Swapping side chains on a nanobody against a DUF2442 protein

The target is a DUF2442 domain-containing protein from Bacteroidota, possibly a single domain of it.

Target sequence: MEIEVKKVWFADDHIFIQTVSGEERSHPLKWFPKLLNASIDERESYELSPFGIHWEKLDEDLSFEGFFS

Starting nanobody: EVQLVESGGGLVQPGGSLRLSCAASGFRVVGFIMSWVRQAPGKGLEWIGRINLVGSTKYNPSLQSLVTISRDNSKNTLYLQMNSLRAEDTATYYCARREEGPGDSDYWGQGTTVTVSS

Predicted complex (target, then binder):
């Protein structure tokens, strides 16, 4: 399945994605200490690609495929 | 099924070069943080480097001038180029996919063995 993500946000100590079809998935932030310990501004400073989320300043990447496994 | 298969190891003379391959199946390498790690006989694991989702690489400072990590997305394959090989580079070399989950449960291949000897 091709995963097209339209929205990324943080809530309840989780990071969420929403696909263009409206499907939502999340990961606990505790799995990613660099995100857990980051400020709100740092967490929201990311780049999206077709394959995932990249935080240049935090040196962290999350795979979209990983949300659906 | 996720699989990683390393190849390209063998016997090489000191000063030589070698390119190792890591063929992946069940996922796309471009979508994950991918790493190379080695283990010399009787020693612990030594991290070599990683390539992230945007293609940026980071290396162990002690190996930085000797190694290059790259990938070919059309072949779903990760590469490790090694130059100026020495006897201390004799090891089993593994590729790994970083898992996004509880614990440190990276997927690993079976490894490929490099022997540097005259």
């Amino acid at each position: 399945m091709e995963i097209e993500v339209k929205k990324v946000w943080f809530a309840d100590d989780h990071i969420f994605i929403q696909t263009v079809s409206g499907e939502e998935r999340s990961h606990p932030l505790k799995w990613f200490p660099k995100l857990l310990n980051a400020s709100i501004d740092e967490r929201e400073s990311y780049e999206l690609s077709p394959f995932g989320i990249h935080w240049e300043k935090l040196d962290e990447d999350l795979s979209f495929e990983g949300f659906f496994s | 099924e996720v699989q990683l298969v390393e190849s390209g190891g063998g016997l090489v003379q000191p000063g030589g070069s070698l390119r190792l391959s890591c063929a992946a199946s069940g996922f796309r390498v471009v979508g994950f943080i991918m790493s190379w790690v080695r283990q010399a006989p009787g020693k612990g694991l030594e991290w070599i480097g990683r390539i992230n989702l945007v293609g940026s690489t980071k290396y162990n400072p002690s190996l930085q001038s000797l190694v290059t990590i790259s990938r070919d997305n059309s072949k779903n394959t990760l590469y490790l180029q090694m130059n100026s090989l020495r006897a201390e580079d004799t090891a089993t070399y593994y590729c790994a996919r970083r898992e996004e989950g509880p614990g440190d449960s990276d997927y690993w291949g079976q490894g490929t063995t490099v022997t540097v000897s005259s």

Numbering is sequential along each chain, not by an antibody scheme. The target's site combines acidic residues (Asp59, Glu60, Asp61, Glu65) with aromatic ones (Trp31, Phe32, Phe51, His54), and all three binder CDR loops reach it. Structures and outcomes alike come from comparing computed predictions, not from measurement. Each mutant is built on the running best, initially the starting nanobody, and judged against it.

Should F27Y+R98N+P102N bind worse than the running best?

Result: Yes, far worse, by prediction. Binder Arg98 gives up a salt bridge to target Glu60, and binder Pro102 its packing against target Trp31. The mutant cannot be placed reliably, so its new contacts are unknown.

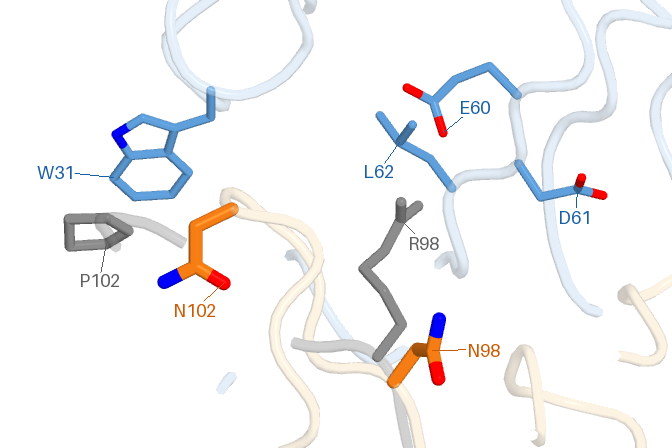
R98N+P102N near target Trp31, Glu60 and Asp61, with old side chains gray, new ones orange and target residues blue. Throughout, dashed lines are the polar contacts of just the one model drawn; some don't hold up in repeat predictions, and the text doesn't count them.

Is L53R+E100F going to bind worse?

Result: Yes, it is predicted to be far worse, with no dependable binding arrangement. Binder Leu53 normally lies against target Gly52 and Asp61, while binder Glu100 hydrogen-bonds to the target's Ser63 backbone. A phenylalanine side chain cannot make that bond, which may contribute.

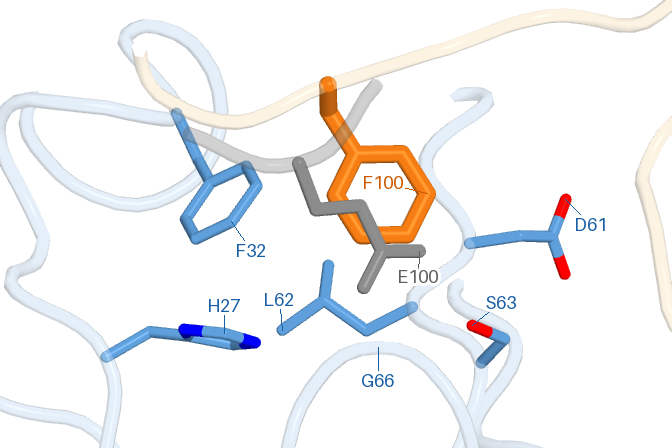
E100F near target Phe32, Leu62 and Ser63.

Would you keep G31A+E100H or drop it?

Result: Keep it; predicted binding improves, making this the running best. In CDR1, Ala31 retains the backbone hydrogen bond to target Ser63 and adds packing against target Phe51 and Glu65. In CDR3, His100 preserves glutamate's contacts, hydrogen-bonds to target His27 and reaches target Gly66 and Phe67. Binder Arg28 gains a salt bridge to target Glu65, though binder Leu53 and Arg98 lose hydrogen bonds to target Asp61. Fuller packing and less negative charge beside an acidic site plausibly help, but neither swap is tested alone.

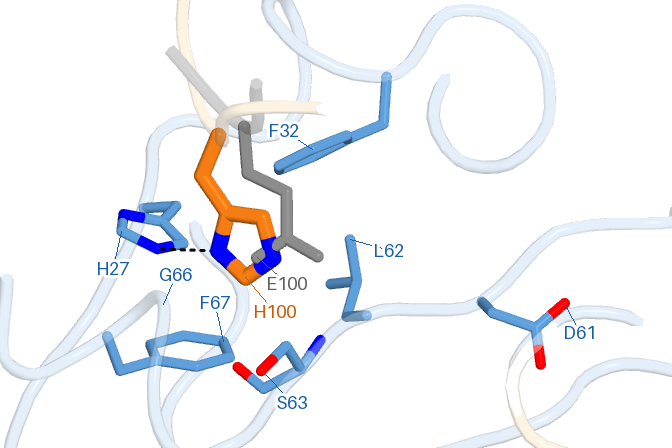
E100H among target His27, Phe32, Ser63, Gly66 and Phe67.

If K58E+P102K were made, would it lose grip?

Result: Yes, its modelled grip loosens sharply, leaving its position uncertain. Binder Lys58 forms a salt bridge with target Asp59, which glutamate would probably repel. The binder's proline against target Trp31 also goes.

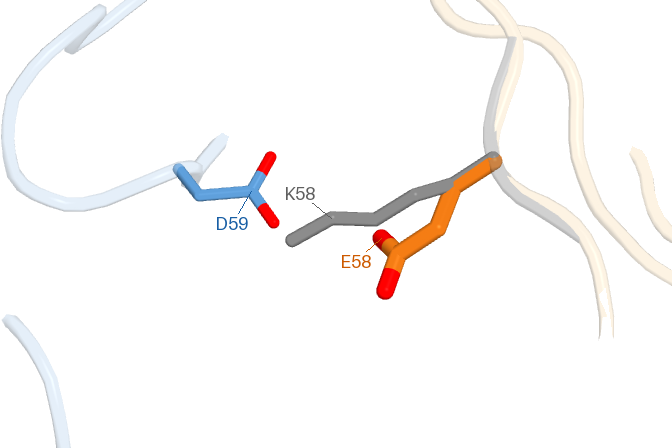
K58E beside target Asp59, with the mutant laid onto the earlier design's pose.

Would A31W+F32L+V54T be a stronger or weaker candidate?

Result: Much weaker, the prediction suggests, and no clear complex emerges. Tryptophan may be too bulky where binder Ala31 meets target Phe51 and Glu65. The other swaps replace binder Phe32, against target Ser63, Glu65 and Gly66, and binder Val54, against target His54.

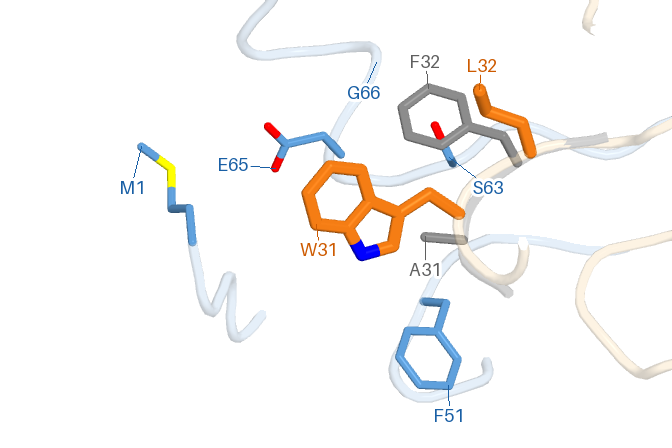
A31W+F32L near target Phe51, Ser63 and Glu65.

Does R28I+L53V+V54P help or harm binding?

Result: It greatly harms predicted binding, and the placement is unreliable. Isoleucine cannot reproduce binder Arg28's salt bridges to target Glu2 and Glu65. Valine and proline may also reshape CDR2 where it meets target Phe51, Gly52 and His54.

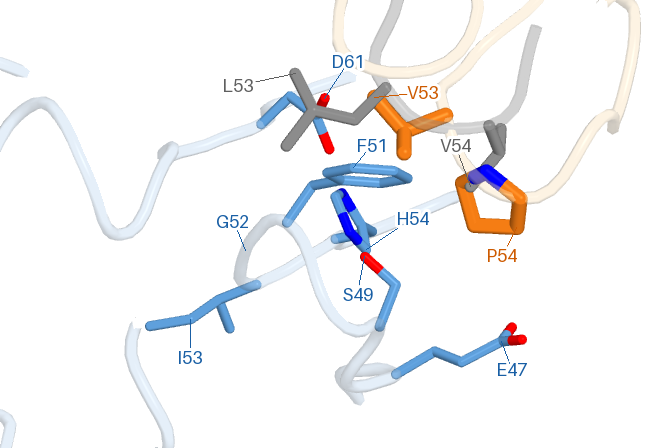
L53V+V54P near target Phe51, Gly52, His54 and Asp61.

Should we expect I33V+N52S to bind worse than the running best?

Result: Yes, far worse in the model. Binder Val33 still touches target Asp61, but binder Ser52 rests against target His54 instead of Asp61. Binder Arg28 and Ala31 lose target Glu65, and Ala31 loses its hydrogen bond to target Ser63. Gains elsewhere, including binder Leu53's restored backbone bond to target Asp61, apparently do not compensate.

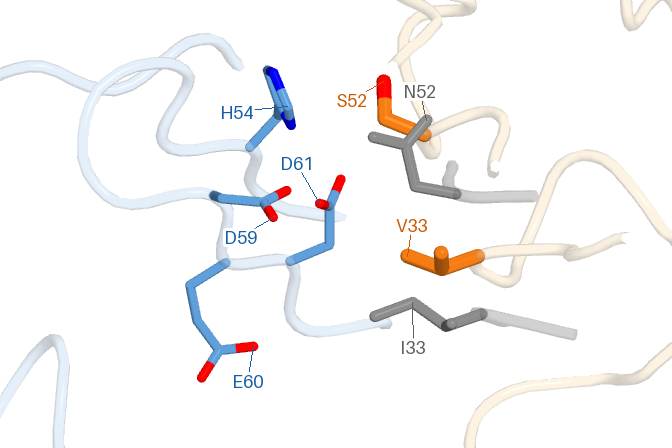
I33V+N52S near target His54 and Asp61.

Is A31V+L53F+P102I going to bind worse?

Result: Yes, computed binding falls steeply. Larger side chains replace binder Ala31 and Leu53, both against target Phe51, and binder Pro102, against target Trp31. Without a trustworthy structure, the contacts cannot say which swap matters.

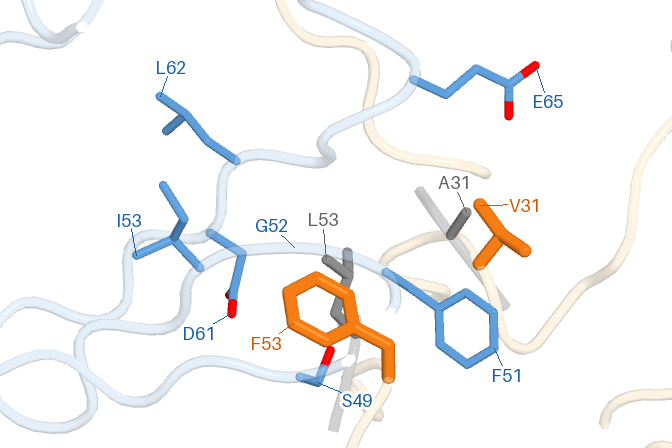
A31V+L53F near target Phe51, Gly52, Asp61 and Glu65.

Would you keep I33K+L53V+G101K or drop it?

Result: Drop it; predicted binding suffers badly, with no settled fit. Binder Ile33 and Leu53 both lean on target Asp61, while binder Gly101 only grazes target Trp31. Adding lysines near an acidic surface is apparently not enough, perhaps because they lack room.

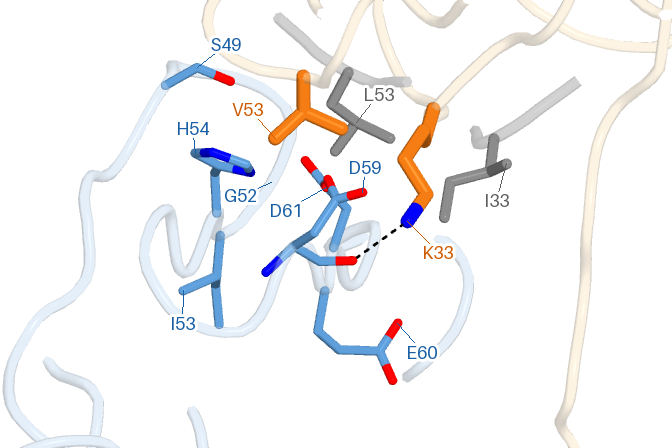
I33K+L53V near target Gly52, Asp59, Glu60 and Asp61.

If F27W+R28L+R98Q were made, would it lose grip?

Result: Yes, its grip is expected to loosen. Binder Leu28 keeps contact with target Phe51 but loses the salt bridges to target Glu2 and Glu65, a likely cost. Binder Trp27, like the phenylalanine before it, only brushes target Glu65, and binder Gln98 lacks even arginine's faint contact with target Glu60.

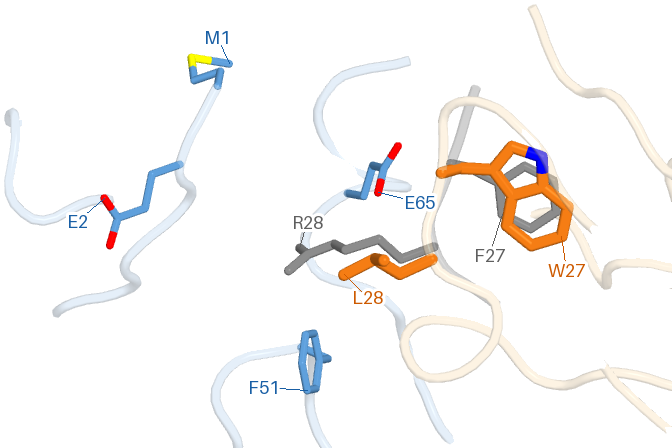
F27W+R28L near target Glu2, Phe51 and Glu65.

Would V30I+A31Y+I33A be a stronger or weaker candidate?

Result: Far weaker, as modelled, with no convincing placement. Binder Val30 and Ala31 both touch target Phe51, so enlarging them may crowd it. Alanine at binder position 33 offers less surface to target Asp61.

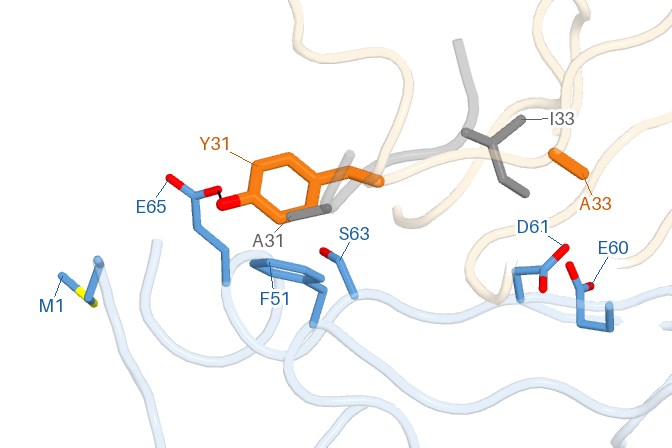
A31Y+I33A near target Phe51, Asp61 and Glu65.

Plainly, does V54I+G101L+P102S help or harm?

Result: It harms predicted binding severely and leaves the complex unresolved. The change facing target His54 is chemically modest, whereas replacing binder Gly101 and Pro102 could alter how CDR3 bends beside target Trp31.

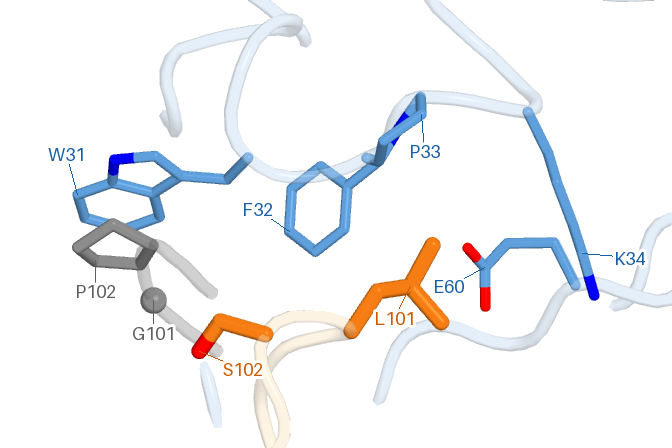
G101L+P102S near target Trp31 and Phe32, with the mutant laid onto the earlier design's pose.

Should L53F+G101K+P102F bind worse than the running best?

Result: Yes, the prediction is far worse. The binder's glycine and proline beside target Trp31 are again replaced, along with its leucine against target Phe51, Gly52 and Asp61. Distortion of CDR3 is possible, but no reliable structure confirms it.

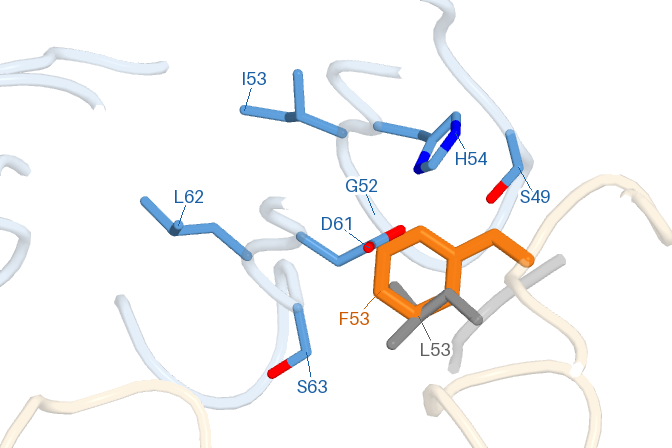
L53F near target Gly52, Ile53, Asp61 and Leu62.

Is I33V+V54L+D106L going to bind worse?

Result: No, it is predicted to bind better and becomes the running best. Binder Val33 and Leu54 keep their respective target partners, Asp61 and His54. Binder Asn52 gains a hydrogen bond to target Asp61, binder Lys58 adds packing against target Asp59, and binder Leu53 trades target Gly52 and Asp61 for His54. Binder Leu106 makes no lasting contact, though removing a negative charge may help. Since I33V is tolerated here, N52S looks the likelier cause of that pair's earlier decline.

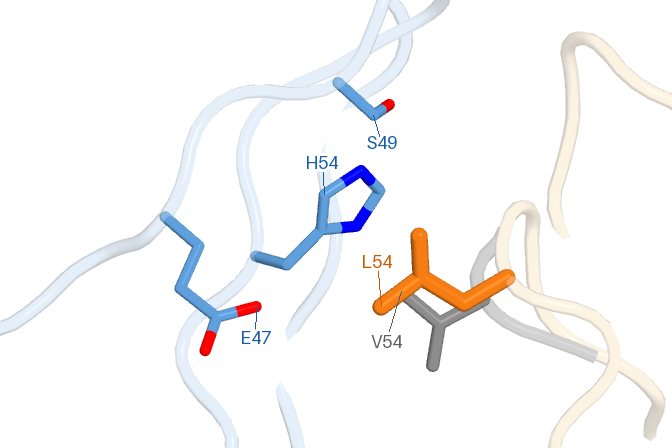
V54L near target Glu47, Ser49 and His54.

Would you keep V30K+F32Q+L53F or drop it?

Result: Keep it; computed binding improves, and it takes over as the running best. Binder Phe53 spreads across target Phe51, Gly52, Ile53, Asp61, Leu62 and Ser63. Binder Gln32 exchanges packing for a hydrogen bond to target Glu65, and binder Lys30 stays against target Phe51. Binder Arg50 and Arg98 gain polar contacts with target Asp61, although binder Arg28 and Ala31 shed some contacts. The earlier failures containing L53F may therefore reflect their other swaps or a different background.

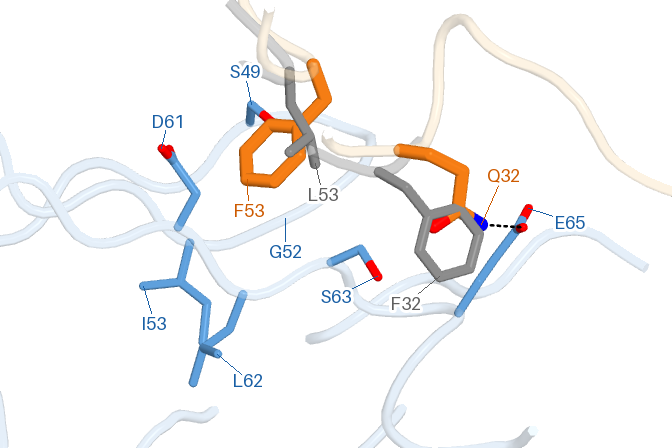
F32Q+L53F near target Gly52, Ile53, Asp61, Ser63 and Glu65.

If R28S+F53L+K58S were made, would it lose grip?

Result: Yes, its predicted grip loosens greatly. The binder's new serines forfeit salt bridges to target Glu2, Glu65 and Asp59, and its Leu53 no longer reaches target Phe51, Ile53 or Leu62. Binder Arg50 and Asn52 also lose polar bonds to target Asp61. Lost charge pairing and lost packing probably both contribute.

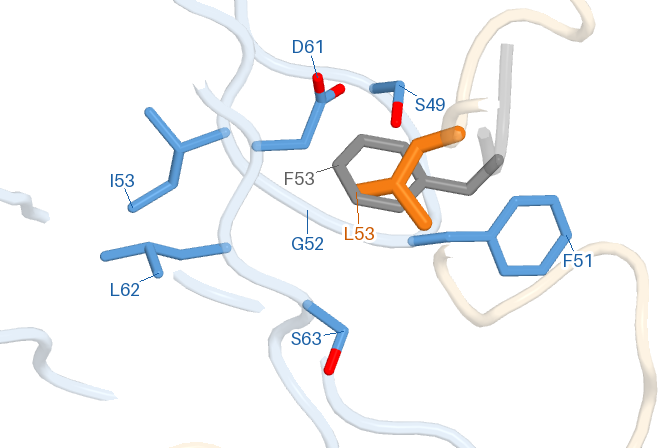
F53L near target Phe51, Gly52, Ile53, Asp61 and Leu62.

The overall best carries G31A+E100H, I33V+V54L+D106L and V30K+F32Q+L53F, and is predicted to bind far better than the start, with a confidently modelled interface.

Final sequence: EVQLVESGGGLVQPGGSLRLSCAASGFRVKAQVMSWVRQAPGKGLEWIGRINFLGSTKYNPSLQSLVTISRDNSKNTLYLQMNSLRAEDTATYYCARREHGPGDSLYWGQGTTVTVSS

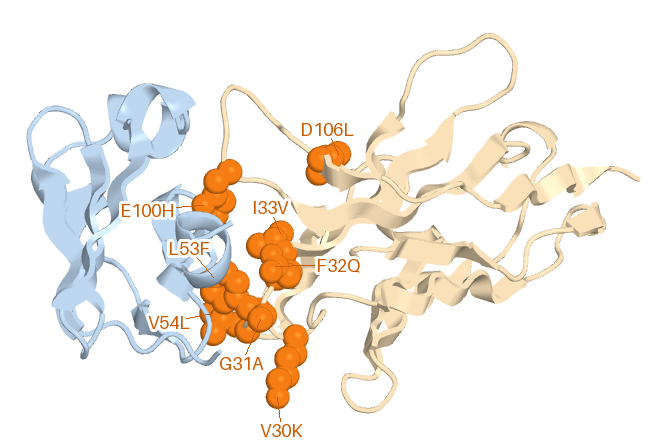
The final complex, with the target pale blue, the binder pale orange and side chains that differ from the start as orange spheres.

What does this target want from a binder? Every swap comes in a group, so single-position preferences are inferences. The predictions favor well-placed positive charges: binder Arg28 at target Glu2 and Glu65, and binder Arg50, Lys58 and Arg98 along target Asp59 to Asp61. They also favor hydrogen-bonding amides, with binder Gln32 at target Glu65 and binder Asn52 at target Asp61.

For packing, they favor binder Phe53 across the target's strands, binder Leu54 against target His54, and binder Val33 against target Asp61. Binder His100 supplies a ring that both packs and hydrogen-bonds near target His27, while binder Lys30 and a small Ala31 sit against target Phe51. On the binder, they argue against anything larger than alanine at position 31, shortening Asn52, removing the salt-bridging residues, or replacing Gly101 and Pro102 beside the target's Trp31.